Side-chain edits in a nanobody against a DUF1048 protein

Our starting design was a nanobody of 124 residues, modelled against a largely helical site on a DUF1048 domain-containing protein from Bacillota.

The target sequence: MFKWYKKYREEKRDYKLYKKRIAALPEDYKTAMKAIETYLWNFAKGAGMFEILKNVLEMFENAAADNLELKAVIGDDLAEFADNLLNEYPEETWMDKQRTKLRDSIK

The starting nanobody: QVQLVESGGGLVQAGGSLTLSCVASGRTPSIFRVGWFRQAPGKEREFVAAIRWRGGRTNYADSVKGRFTISRDDAKNTVYLQMNSLKPEETAVYYCAAIVLLRDSGKFTANLYWGQGTQVTVSS

Predicted structure:
Amino acid sequence: MFKWYKKYREEKRDYKLYKKRIAALPEDYKTAMKAIETYLWNFAKGAGMFEILKNVLEMFENAAADNLELKAVIGDDLAEFADNLLNEYPEETWMDKQRTKLRDSIK
Amino acid sequence: QVQLVESGGGLVQAGGSLTLSCVASGRTPSIFRVGWFRQAPGKEREFVAAIRWRGGRTNYADSVKGRFTISRDDAKNTVYLQMNSLKPEETAVYYCAAIVLLRDSGKFTANLYWGQGTQVTVSS
């Protein structure tokens, strides 16, 4: 089996599982997870954003299993939470890529 | 990672006051939010109050608004819960929890860490 084909199959399987896991969340968590996904992909420069999303999903699954309400976990401002995810990984955004190009233009 | 240690629990008369502390250690700059939750025997764990690590924005459960104040001492990595006008039904184990958004060796993690809890008993 070619290395490229094996990787492609693994990534497709991962995405299918991710979608199924979101569908299994309680409604408040499911709505937030979908909104975060849509928001973050507007900034994504590549596949690294998917790793961030999978990790947030795992945290939401654990919080939901503990019967915690979504707002008790992330607060009442979903955009603020999502922006903090972006701030921890600025290199995963196209905005940071453009800023880096600007900095490097005079080196 | 992040470790949380609660203190300040104890026995207090109804109408009295108590201050809880939660000391955070480890990767504390990666903390997004710290909250207090409580669990009475036979009941589900419920949200009490939370504070953003940066910026200090606070949130409160409706049942404690005006009576409880959450705050942070940046220098000590400590979150406080000042509880005033305590009611007997607020008898519970109080837990500190932190949401940590951590980048480690290129790997992102988002985790919820719990302290071990501190008992608050409000006598009538």

Numbering runs sequentially along each chain, without an antibody scheme. Every structure here, and every gain, loss or tie, was computed rather than measured.

The nanobody laid CDR3 across a hydrophobic stretch of the target that included I52, M59, V73, L85 and Y89. CDR1 reached the target's F81 and the backbone around A72, while CDR2 faced the acidic D76 and E80. Framework residues F37, F47 and W114 covered the target's L68 and A72. Each variant was made from the best design so far, which we will call the reference, and compared with it.

1. We began in CDR1 with F32G, at a phenylalanine that rested against the target's F81 and N84. The prediction: probably a much worse binder. The model could no longer place the nanobody reliably. Glycine removes the whole side chain and loosens the backbone, and either effect could have unsettled the loop.

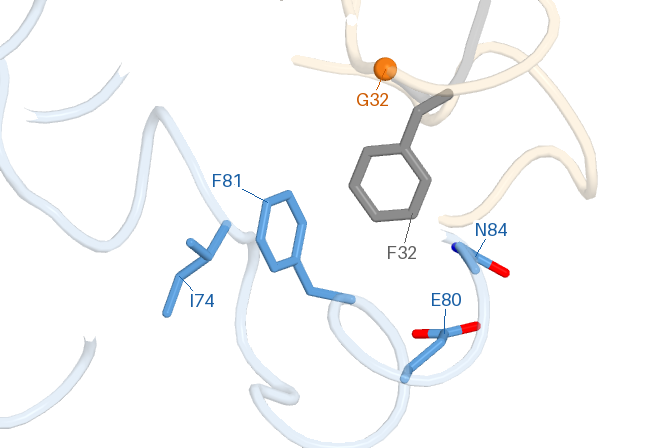
F32G near the target's I74, E80, F81 and N84, with the old side chain gray, the new one orange and target residues blue. Here and below, any dashes link polar atoms that lie close in one sampled model; the text follows the consensus of the predictions, so the two can differ.

2. F32I put a branched aliphatic side chain in place of that same ring beside the target's F81 and N84. Per the model, it probably lowered affinity sharply. Again no dependable pose emerged. Hydrophobicity alone seemed insufficient here, perhaps because isoleucine lacks the reach and flat face of an aromatic ring.

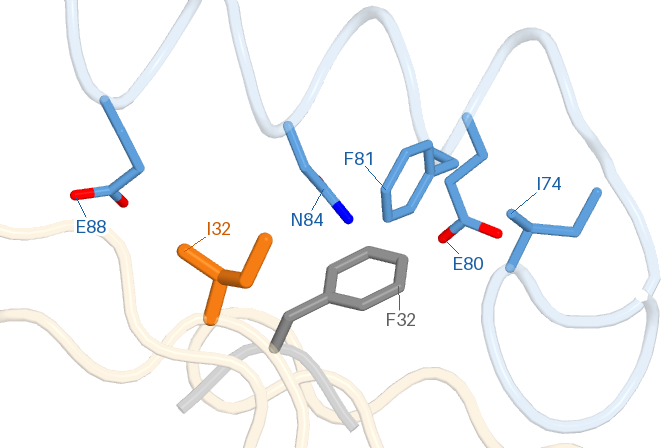
F32I with the target's I74, E80, F81, N84 and E88.

3. Next door, R33K replaced an arginine that hydrogen-bonded to the backbone of the target's A72 and V73 and leaned on I74. The variant was predicted to be far less able to bind, and its placement was uncertain. Lysine keeps the charge, so the likely missing piece was arginine's broad guanidinium group, which can donate hydrogen bonds to several backbone carbonyls at once.

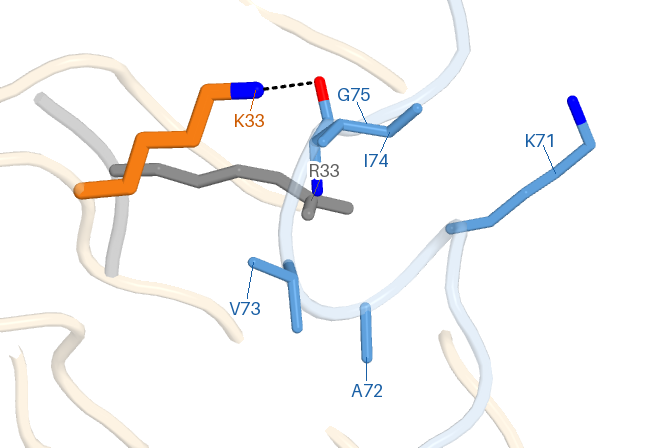
R33K beside the target's K71 through G75.

4. In CDR3, N111L changed an asparagine that only grazed the target's M59. The variant lost a great deal of predicted affinity and had no convincing pose. So faint an original contact does not explain this, though a hydrophobic side chain here may have disturbed the loop's own shape.

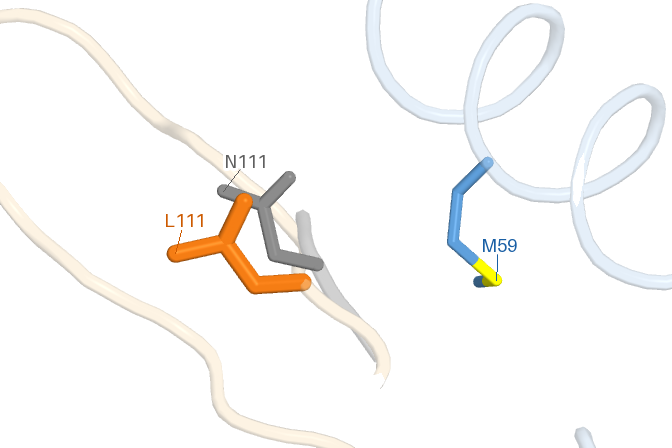
N111L and the target's M59.

5. L101R, also in CDR3, replaced a leucine nestled against the target's N84 and L85. With it in place, the modelled binder fell far short of the reference. No trustworthy pose was found. Presumably a long, charged side chain was a poor fit where leucine had covered nonpolar surface.

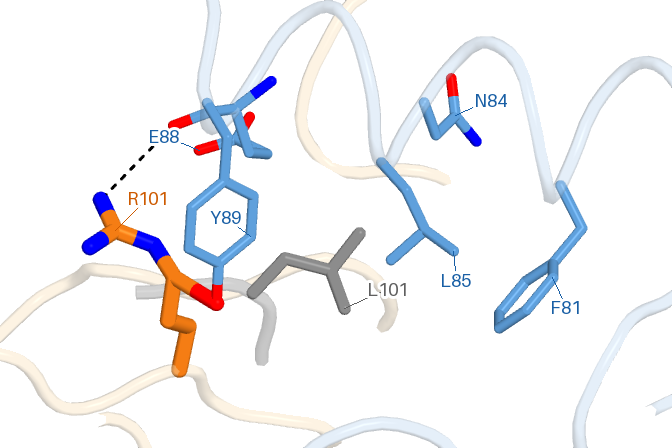
L101R among the target's F81, N84, L85, E88 and Y89.

6. I99N altered a CDR3 isoleucine in contact with the target's M59 and V73. Against the reference, it was computed to be much weaker. The model did not settle on a binding arrangement. Asparagine is of similar size, but burying its amide against greasy neighbours would probably cost hydration with little in return.

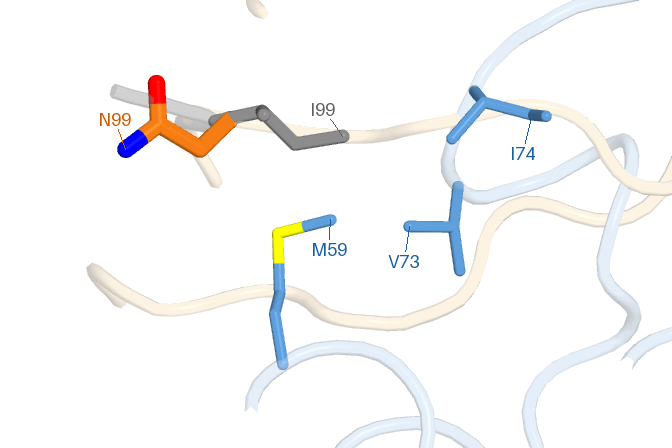
I99N, laid onto the earlier design's pose, with the target's M59, V73 and I74.

7. In CDR2, R52N shortened an arginine that lay against the target's E80, formed a salt bridge with it and hydrogen-bonded to N84. The prediction: probably a better binder. N52 made a hydrogen bond to E80, and the binder's R33 gained one to the backbone of the target's K71. The salt bridge was evidently dispensable, and a compact polar residue may have let the neighbouring loop seat better. This variant became the reference.

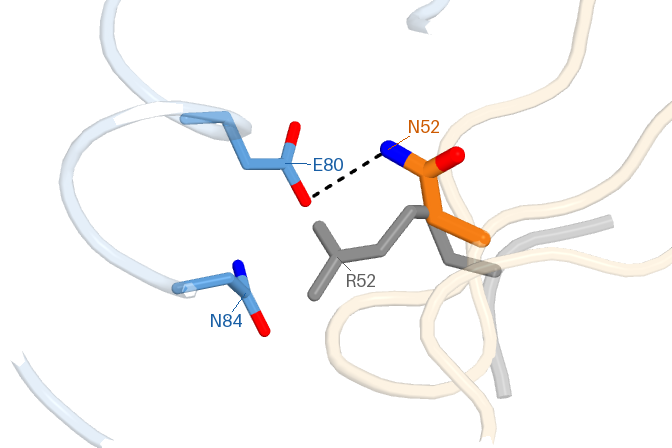
R52N with the target's E80 and N84.

8. N111Y put an aromatic ring at the CDR3 position that skimmed the target's M59. Per the model, it probably reduced affinity greatly. Y111 found no lasting contact. The binder's F32 and R33 came away from the target's I74, and I99 from V73, while F32 picked up L85 and E88. The ring may have shifted the nanobody away from its snug fit along V73 and I74.

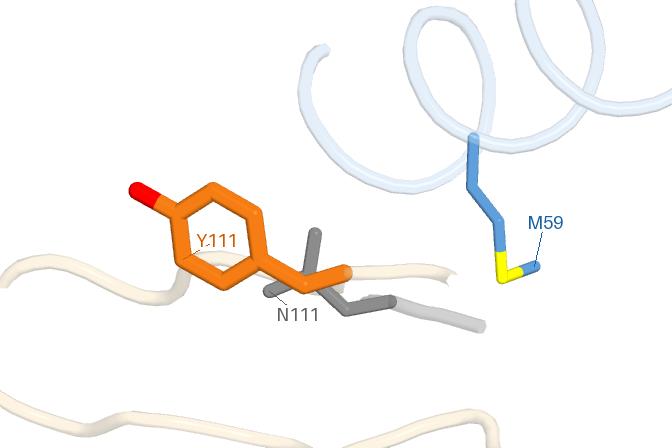
N111Y and the target's M59.

9. F108V shrank a CDR3 phenylalanine that touched the target's I52, N55, L85, E88 and Y89, and whose backbone hydrogen-bonded to N55. The edit was predicted to leave the nanobody less able to bind. Valine kept the backbone bond and the contacts with I52, N55 and Y89, but lost L85 and E88. It was probably too short to span the site.

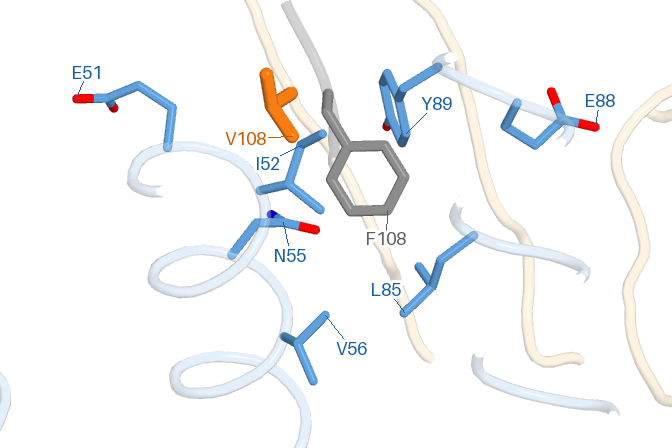
F108V amid the target's E51, I52, N55, V56, L85, E88 and Y89.

10. R54I replaced a CDR2 arginine that just brushed the target's E80, N84 and E88. The variant roughly kept its predicted affinity, so the reference stood. Isoleucine likewise made only glancing contact with E80 and N84. Despite the acids nearby, the positive charge had apparently contributed little.

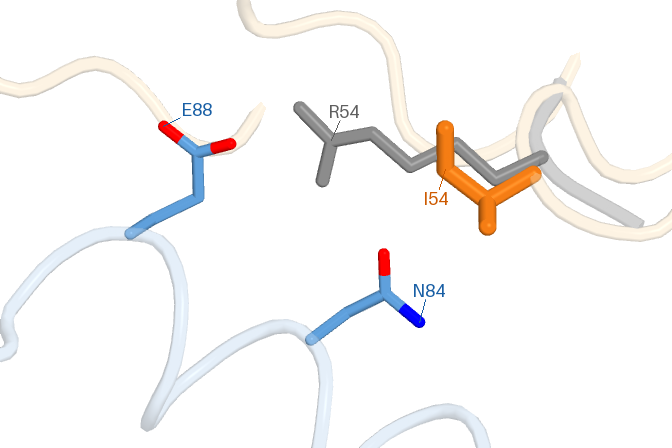
R54I near the target's N84 and E88.

11. F108M offered a long, flexible side chain where the ring bridged from the target's I52 and N55 to L85, E88 and Y89. With it in place, the modelled binder underperformed the reference. Methionine, like valine, held the backbone bond to N55 but missed L85 and E88. Together the variants suggested that the site needed the breadth of a ring.

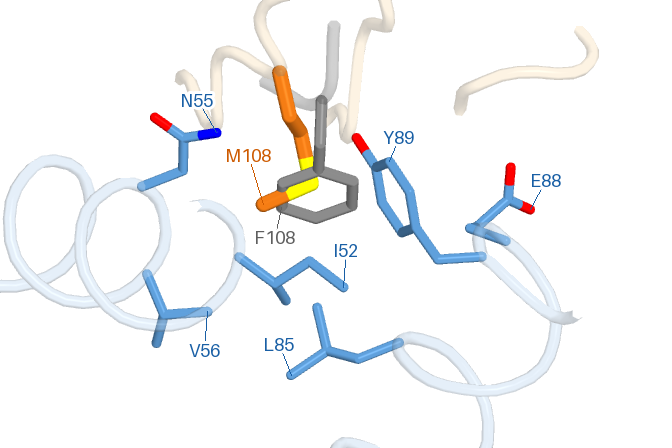
F108M amid the target's I52, N55, V56, L85, E88 and Y89.

12. N59Y changed a CDR2 asparagine that hydrogen-bonded to the target's D76. Against the reference, it was computed to be about equivalent, and it was not kept. Tyrosine scarcely reached D76, and contacts elsewhere were reshuffled. Either the hydrogen bond was worth little, or gains such as the binder's I99 meeting the target's I74 offset its loss.

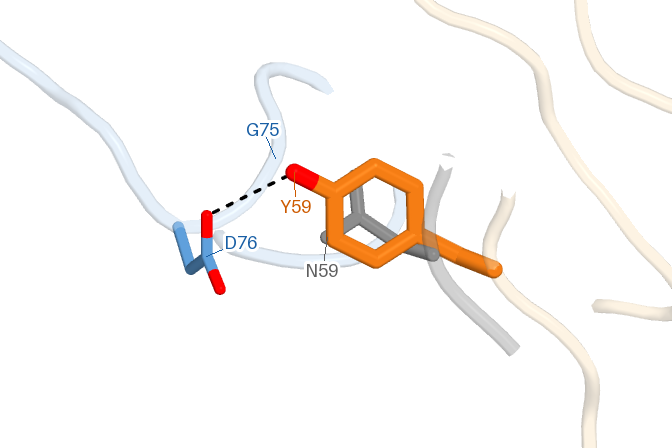
N59Y beside the target's G75 and D76.

13. R33D reversed the charge of the arginine that now bonded to the backbone of the target's K71 and A72 and lay against I74. The prediction: probably a far worse binder. No credible pose remained. Aspartate is short and cannot donate hydrogen bonds to carbonyl oxygens. Taken with the lysine result, this pointed to a need for arginine itself.

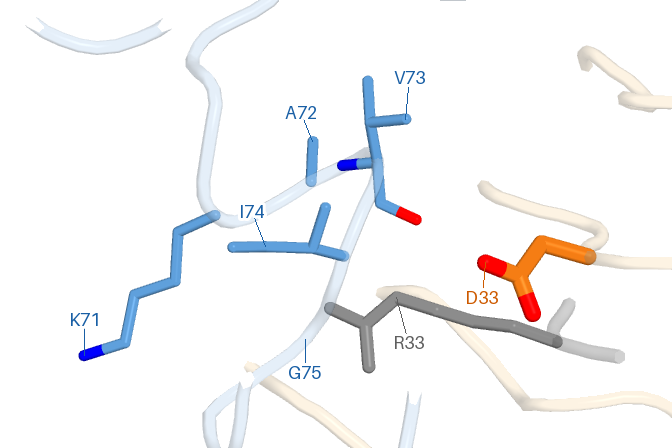
R33D beside the target's K71 through G75.

14. N59P put proline in place of the binder's hydrogen-bond partner for the target's D76. Per the model, it probably cut affinity severely. P59 made no stable contact, and the binder's R33 slipped off the target's I74. Since tyrosine had given up the same bond at little cost, the likelier cause was proline's constraint on the backbone at the end of CDR2.

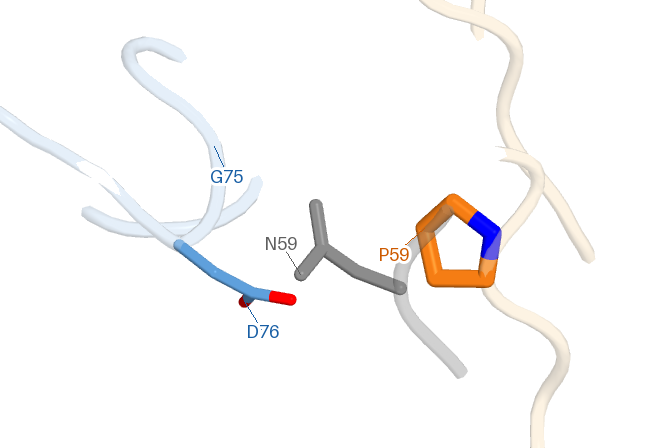
N59P beside the target's G75 and D76.

15. F32Y added a hydroxyl to the CDR1 ring, which in the reference lay on the target's I74, F81 and N84. The edit was predicted to leave the nanobody better able to bind. Tyrosine retained those contacts, added E80 and hydrogen-bonded to the backbone of I74. Unlike glycine or isoleucine, it preserved the aromatic face, and its polar tip probably supplied an extra anchor. The reference now carried F32Y/R52N.

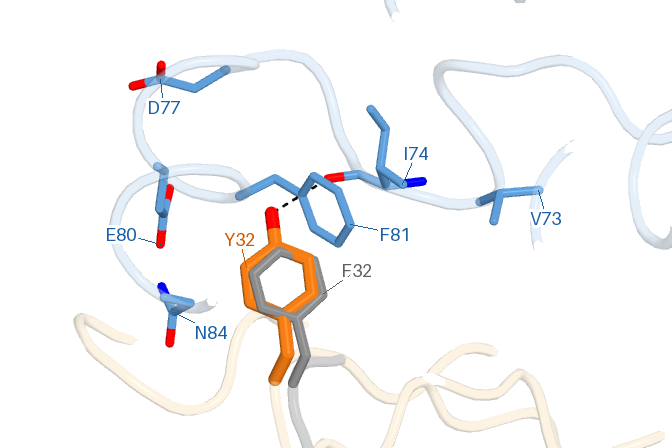
F32Y with the target's V73, I74, D77, E80, F81 and N84.

16. G55L added a side chain at a CDR2 glycine that had no persistent contact with the target. Predicted affinity stayed about level, and the edit was left behind. Leucine reached the target's E80, and the binder's R57 formed salt bridges with D77 and E80. These additions brought no clear benefit, perhaps because they lay at the rim, where water competes.

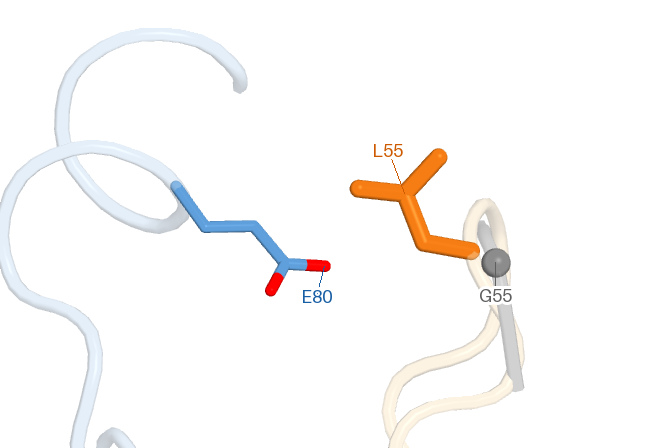
G55L and the target's E80.

17. N111K placed a lysine where asparagine lightly touched the target's M59. With it in place, the modelled binder roughly matched the reference, which we retained. Lysine's contact with M59 was just as marginal. Given the results for leucine and tyrosine, albeit on earlier references, this position may simply prefer a hydrophilic side chain that can face water.

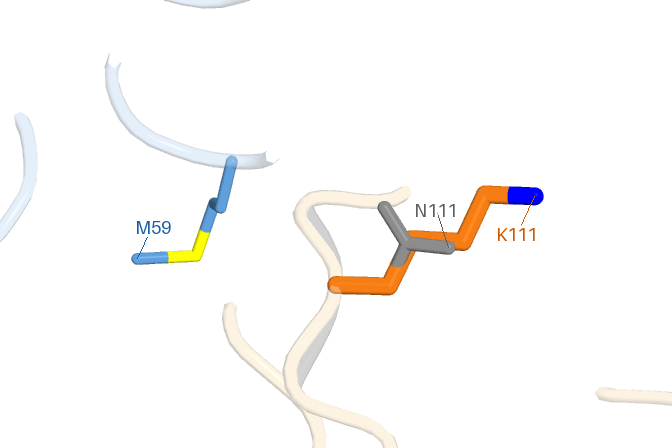
N111K and the target's M59.

18. I99L moved the branch point of a side chain that now contacted the target's M59, V73 and I74. Against the reference, it was computed to be stronger, and it was adopted. Leucine kept M59 and I74 but left V73. The binder's L101 regained the target's F81, F108 regained N55, and Y32 switched its hydrogen bond from the backbone of I74 to that of F81. Staying nonpolar while changing shape may have let the surrounding residues fit better.

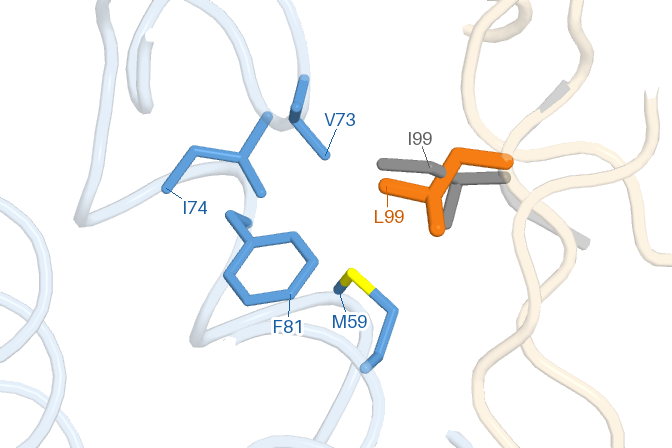
I99L with the target's M59, V73, I74 and F81.

The best design overall was F32Y/R52N/I99L. It had a confidently modelled interface and was predicted to bind far better than the start.

Its sequence: QVQLVESGGGLVQAGGSLTLSCVASGRTPSIYRVGWFRQAPGKEREFVAAINWRGGRTNYADSVKGRFTISRDDAKNTVYLQMNSLKPEETAVYYCAALVLLRDSGKFTANLYWGQGTQVTVSS

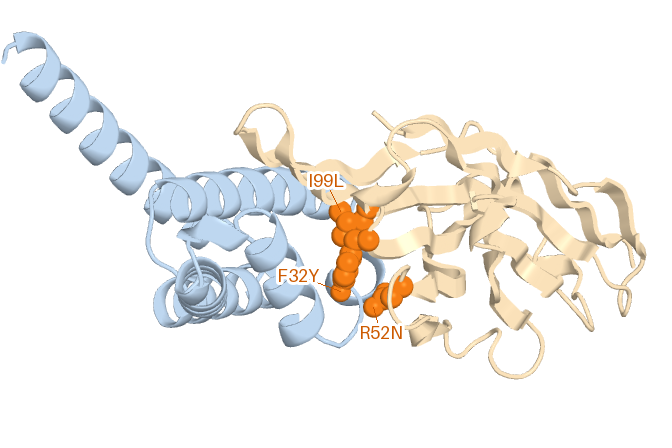
The final complex, with the target pale blue, the binder pale orange and the side chains that differ from the start as orange spheres.

So what did this target want? The predictions favored an aromatic ring at binder position 32, best of all tyrosine, against the target's F81 and N84, and arginine at 33 to engage the backbone from K71 to V73. In CDR3 they favored leucine at 99 against the target's M59 and I74, leucine at 101 against F81 and L85, and phenylalanine at 108 spanning I52 to L85. The framework contacts with the target's L68 and A72 persisted, but were never edited.

Facing the target's E80, a short polar asparagine at binder position 52 was preferred to arginine, and extra salt bridges along that acidic edge brought no clear predicted gain. Binder positions 54, 55 and 59 each tolerated a substitution. The predictions argued against losing the rings at 32 or 108, replacing R33 even with lysine, putting polar or charged groups at 99 or 101, proline at 59, and bulky hydrophobic side chains at 111.